# Shaping a nanobody against a bacterial monooxygenase

An asparagine on a strand of the antibiotic biosynthesis monooxygenase from Solibacillus meets all three binding loops (CDRs) of our starting nanobody. Around it lie hydrophobic side chains from neighbouring strands and helices. Every structure here is computed, and every outcome is inferred from a prediction of the interface rather than measured.

Target: MFTVTNRICVKKGFGHKMAPAFIASKSLLNWDGFNKVEVNVCTQPEDHDEMNIMSYWDTLEQFESWRISDDFKAIHSRQASGSGESPVISNRVVISEIAGVLAK

Starting nanobody: QVKLEESGGGSVQTGGSLRLTCAASGRTLTINQMGWFRQAPGKEREFVSGIIFFGNITGYADSVKGRFTISRDNAKNTVDLQMNSLKPEDTAIYYCAAAEESRVNNNGAYYDYWGQGTQVTVSS

Numbering is sequential along each chain, making that asparagine target N91. Substitutions are always in the nanobody, and each trial modifies and is compared with the template, the best design so far.

## 1. L29H, F54R and E100D

Can hydrophobic contacts turn polar while an acid shortens? L29 in CDR1 rests on target F63, E64 and I95; F54 in CDR2 lies against target I8, F22, V88 and N91; E100 in CDR3 forms a salt bridge with target R92. The modelled interaction gets far weaker. No reliable pose emerges, though burying polar groups is a plausible cost.

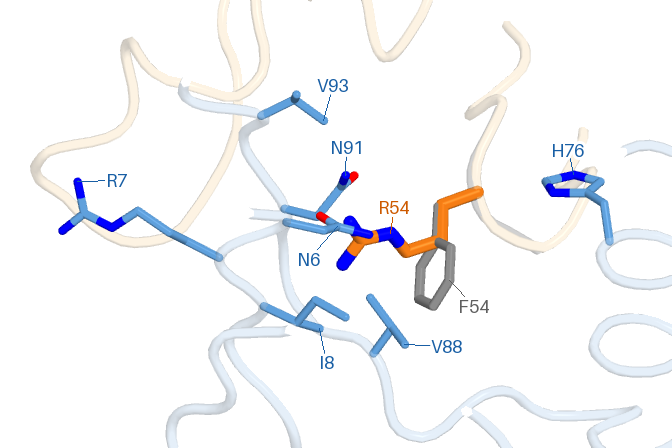
F54R overlaid on the earlier pose near target I8, V88 and N91, with the old side chain gray, the new orange and the target blue. Dashes in these pictures mark polar contacts in a single prediction; the text follows the consensus of the predictions, so the two can differ.

## 2. L29P and S102G

What if CDR1 stiffens and CDR3 loosens? L29 covers target F63 and I95, while S102 hydrogen-bonds to target N91 through both backbone and side chain. The pair is predicted to be very damaging. The nanobody cannot be placed confidently, and either substitution could be responsible.

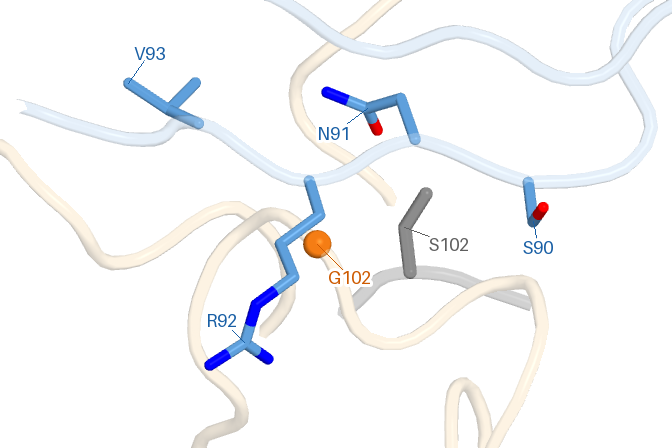
S102G overlaid on the earlier pose beside target N91.

## 3. T30S, F54R and S102R

How do two arginines and a smaller residue 30 fare? T30 touches target V93 and I95, and F54 and S102 both meet target N91. This variant is far inferior by the score. Its pose is uncertain, perhaps because arginine suits the hydrophobic surroundings of position 54 poorly.

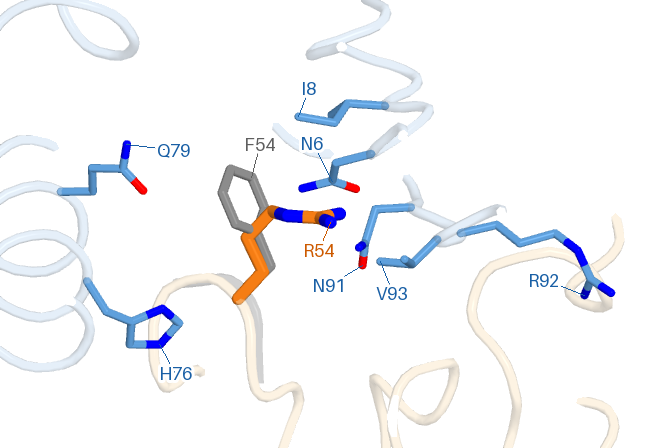
F54R overlaid on the earlier pose near target I8, H76 and N91.

## 4. T30W, G55H and S102N

Is there room for larger side chains? T30 sits on target V93 and I95, G55 grazes target A80, and S102 bonds to target N91. The prediction is strongly harmful. Crowding is possible, but there is no dependable pose to show it.

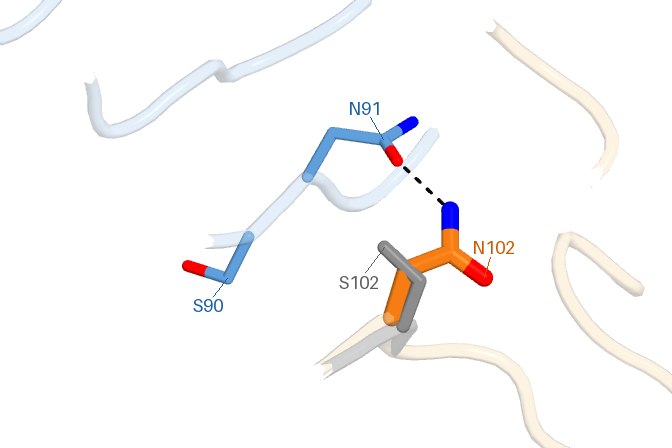
S102N beside target S90 and N91.

## 5. G55D and E100W

What comes of adding one acid and removing another? G55 hardly reaches target A80, whereas E100 pairs with target R92. The modelled interaction gets weaker. D55 hydrogen-bonds to target S86, but W100 only brushes target N91 and R92, so the lost salt bridge may outweigh the gain.

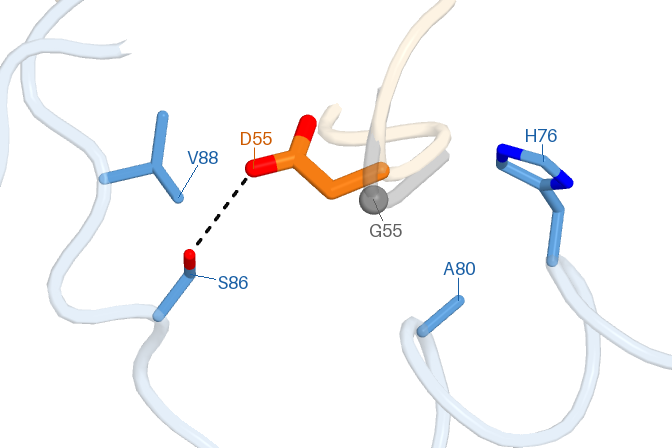
G55D near target A80 and S86.

## 6. I57R and V104A

What happens when CDR2 gains reach and CDR3 loses bulk? I57 skims target S86, and V104 shares a backbone hydrogen bond with target I89. The pair is predicted to be helpful and enters the template. Although A104 loses that bond, R57 leans on target S86 and bonds to the backbone of target V88. A long polar side chain may suit this loop, but neither substitution is tested alone.

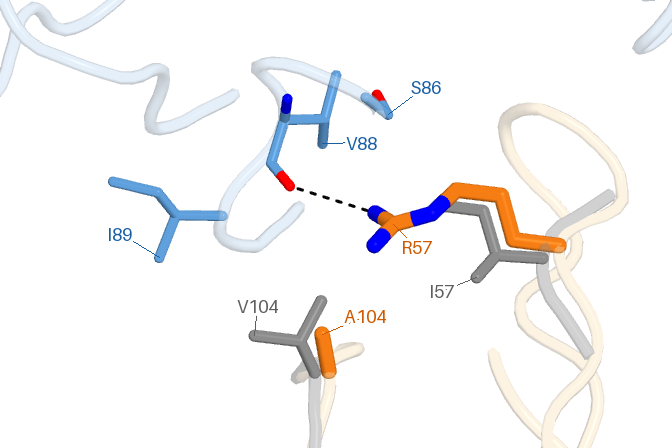
I57R and V104A with target S86, V88 and I89.

## 7. L29P, T30Q and N32G

Can CDR1 be remodelled at three places? L29 and T30 share target I95, and N32 hydrogen-bonds to target N91. The result is far inferior by the score. No trustworthy pose remains; proline and glycine may disturb the loop's shape as well as removing contacts.

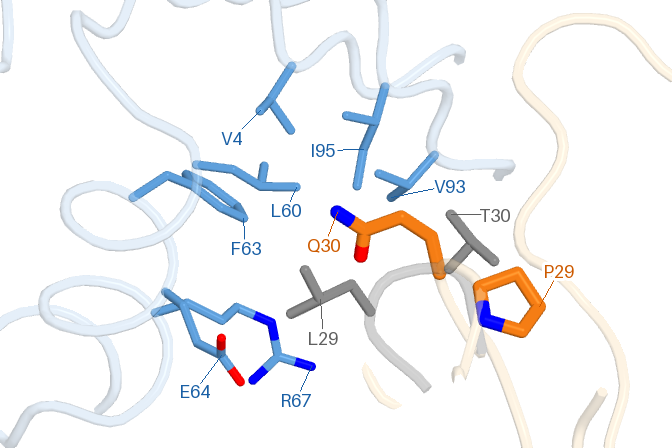
L29P and T30Q overlaid on the earlier pose near target F63, V93 and I95.

## 8. T30F, E101Q and S102L

Would a less polar face suit the target's strand? T30 touches target I95, E101 lightly meets target S90 to R92, and S102 bonds to target N91. The set is predicted to be highly damaging. Without a credible pose, the cause stays open.

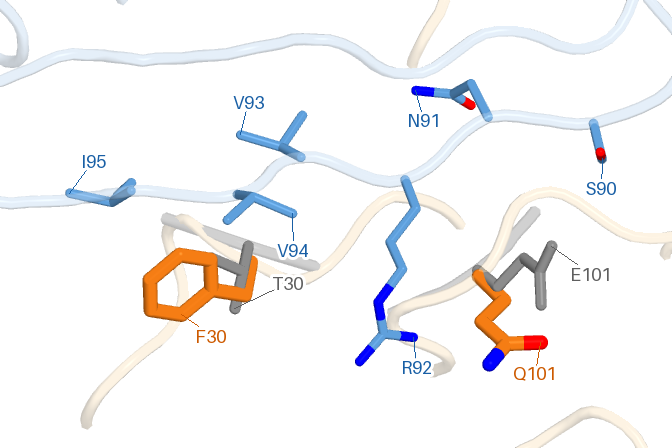
T30F and E101Q overlaid on the earlier pose near target R92 and I95.

## 9. F54V

Can a smaller hydrophobe do the work of a ring? F54 now spans target I8, F22, H76, V88 and N91. The modelled interaction weakens. V54 retains only target N91, which suggests that reach matters as well as hydrophobicity.

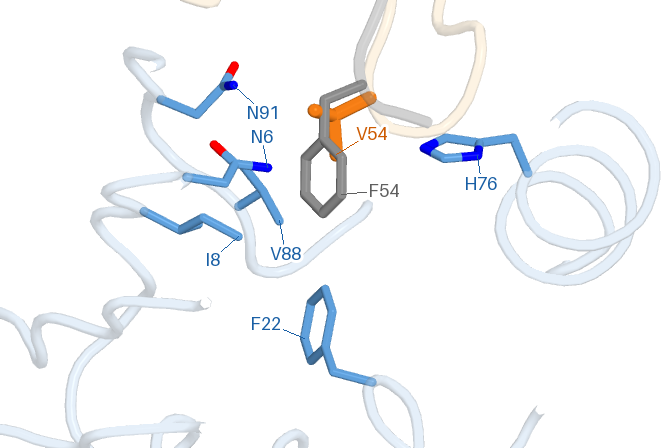
F54V among target I8, F22, V88 and N91.

## 10. Q33A, S102G and Y110N

What does trimming three side chains do? Q33 and Y110 have no lasting target contact, while S102 makes several hydrogen bonds to target N91. The variant is superior by the score and becomes the template. G102 keeps the bond between backbones, and nanobody R103 now rests on target S90. Glycine may let the loop settle closer, though credit cannot be divided among the three. Its acceptance here points to L29P as the likelier problem in trial 2.

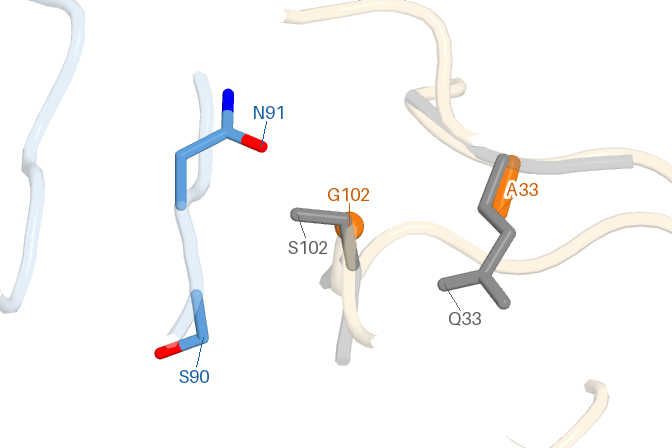
S102G and Q33A, with target S90 and N91.

## 11. T30L, N32S and G102V

How does redistributing bulk along the strand work out? T30 contacts target I95, and N32 and G102 both hydrogen-bond to target N91. The modelled interaction becomes much weaker. L30 and V102 preserve their predecessors' contacts, but S32 loses its bond, apparently too short. Nanobody R57 and R103 lose contacts too, hinting at a wider shift.

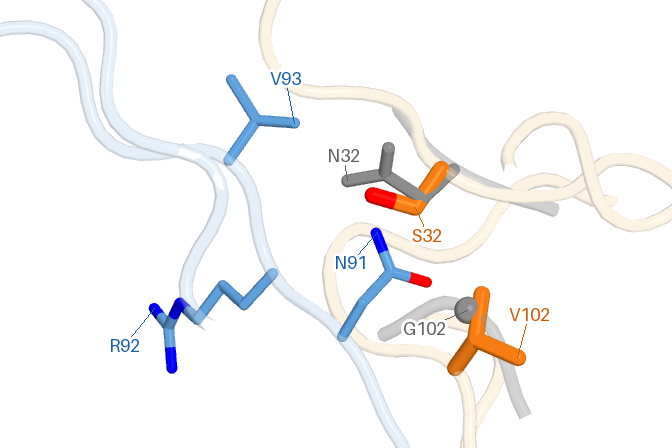
N32S and G102V beside target N91, R92 and V93.

## 12. F54A

What if only a methyl group faces target I8, F22, H76, V88 and N91, where F54 lies? The substitution is predicted to be severely harmful. A54 just grazes target N91. Alanine costs more than valine did, consistent with a hydrophobic hollow that needs filling.

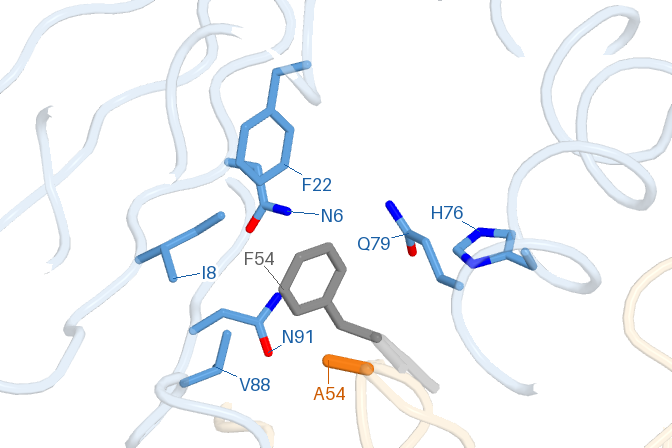
F54A among target I8, F22, V88 and N91.

## 13. T28W

What can tryptophan do in CDR1 where T28 makes no stable target contact? It is predicted to be advantageous and joins the template. W28 lies against target E64, R67 and I68, although nanobody F54 loses touch with target H76. The broad ring probably helps by covering the isoleucine and the carbon stems of the charged residues on this helix.

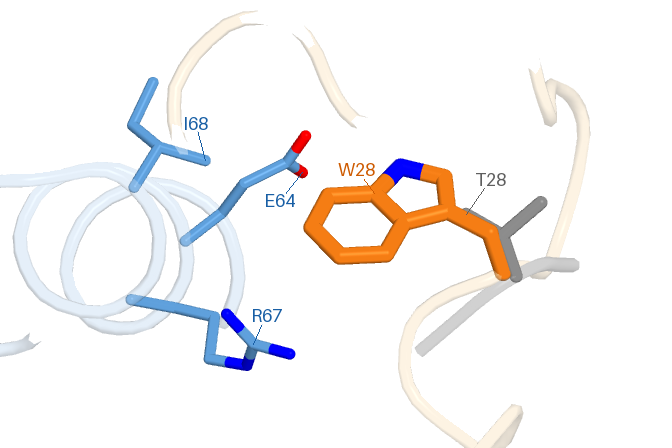
T28W against target E64, R67 and I68.

## 14. L29Y, R57Y and R103M

How are two tyrosines and a methionine received? L29 sits on target F63 and I95, R57 now only skims target S86 and V88, and R103 hydrogen-bonds to target S90. The variant is much inferior by the score. Y57 bonds to the backbone of target S86, but M103 cannot replace arginine's hydrogen bond. Y29 trades target F63 for E64, and nanobody W28 and T30 each lose a contact, suggesting that CDR1 is displaced.

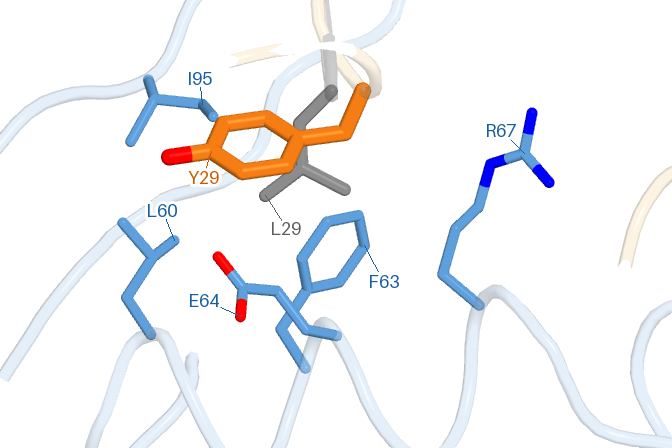
L29Y near target F63, E64 and I95.

## 15. F54L and G102M

Can bulk move from CDR2 to CDR3? F54 touches target I8, F22, V88 and N91, and G102 pairs with the backbone of target N91. The modelled interaction gets weaker. M102 keeps that bond and adds packing on target S90 and N91, but L54 misses target F22 and nanobody R103 loses its hydrogen bond. Either loss could contribute.

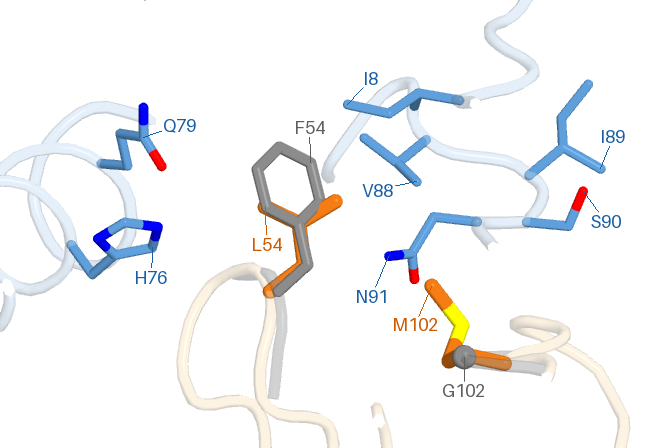
F54L and G102M near target I8, V88, S90 and N91.

## 16. W28T and Y111M

What follows from replacing two aromatics? W28 covers target E64, R67 and I68, while Y111 has no persistent target contact. The pair is predicted to be harmful. Neither new residue holds on to the target, and losing the helix contact is the likely cause, in agreement with trial 13.

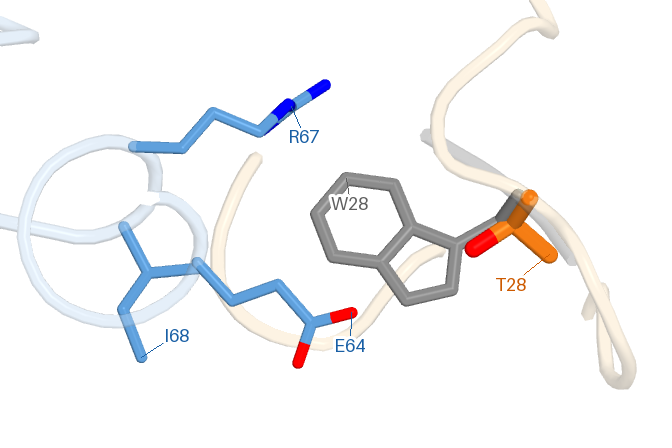
W28T near target E64, R67 and I68.

## 17. G102V

Does the side chain matter when G102 meets target N91 through its backbone? Valine is predicted to be very damaging. The backbone bond survives and nanobody A104 gains one to target I89, yet nanobody E100 loses its salt bridge, R103 its hydrogen bond and N32 its packing on target N91. Branching so near the backbone probably pushes the neighbours out of position.

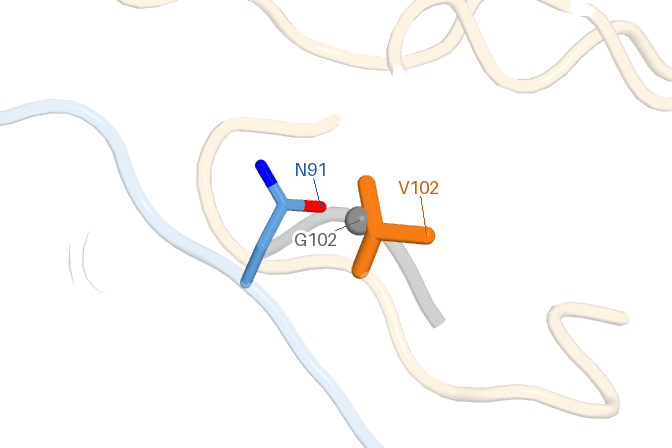
G102V beside target N91.

## 18. L29F and R103Q

How do a larger hydrophobe and a neutral hydrogen-bond donor compare? L29 rests on target F63 and I95, and R103 both packs against and bonds to target S90. The modelled interaction gets far weaker. F29 keeps leucine's contacts and adds target E64, which nanobody W28 loses, while Q103 packs without bonding. These modest shifts do not fully explain so large a drop.

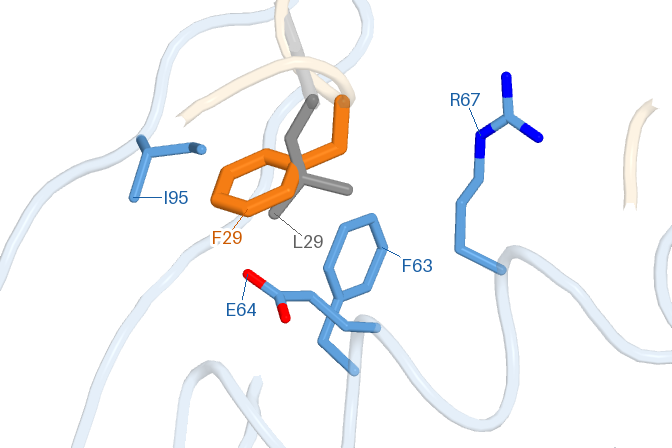
L29F near target F63, E64 and I95.

## What this target wants from a binder

The best design is that of trial 13, carrying T28W, Q33A, I57R, S102G, V104A and Y110N. It is far superior to the start by the score, with a confidently predicted interface.

Final nanobody: QVKLEESGGGSVQTGGSLRLTCAASGRWLTINAMGWFRQAPGKEREFVSGIIFFGNRTGYADSVKGRFTISRDNAKNTVDLQMNSLKPEDTAIYYCAAAEEGRANNNGANYDYWGQGTQVTVSS

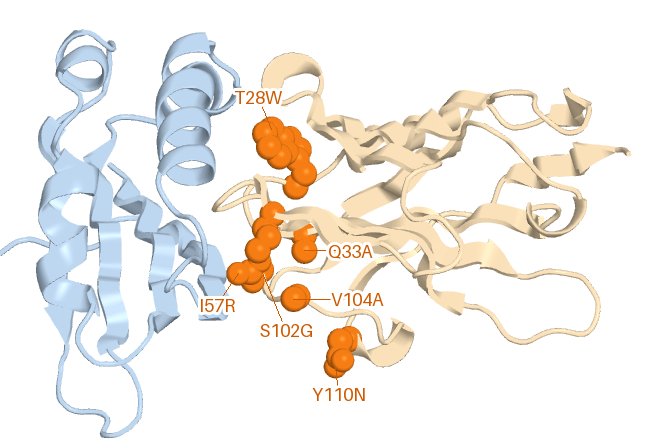
The final complex, with the target pale blue, the nanobody pale orange and side chains that differ from the start as orange spheres.

The predictions favor two aromatic anchors on the nanobody: W28 on the target helix bearing E64, R67 and I68, and F54 against target I8, F22, V88 and N91. Modest side chains, L29 and T30, cover the patch around target I95, although their replacements were only tried in combinations.

Along the target's strand, the predictions favor polar partners: N32 and the backbone of G102 for target N91, E100 for target R92, and R103 for target S90. Framework N74 hydrogen-bonds to target R67; nearby framework R72 shares that arginine's charge and remains untested.

They argue against shrinking position 54 or placing valine at 102 and, less directly, against proline or rings at 29 and giving up the strand's polar contacts. A new contact is expected to help most when it leaves its neighbours in place.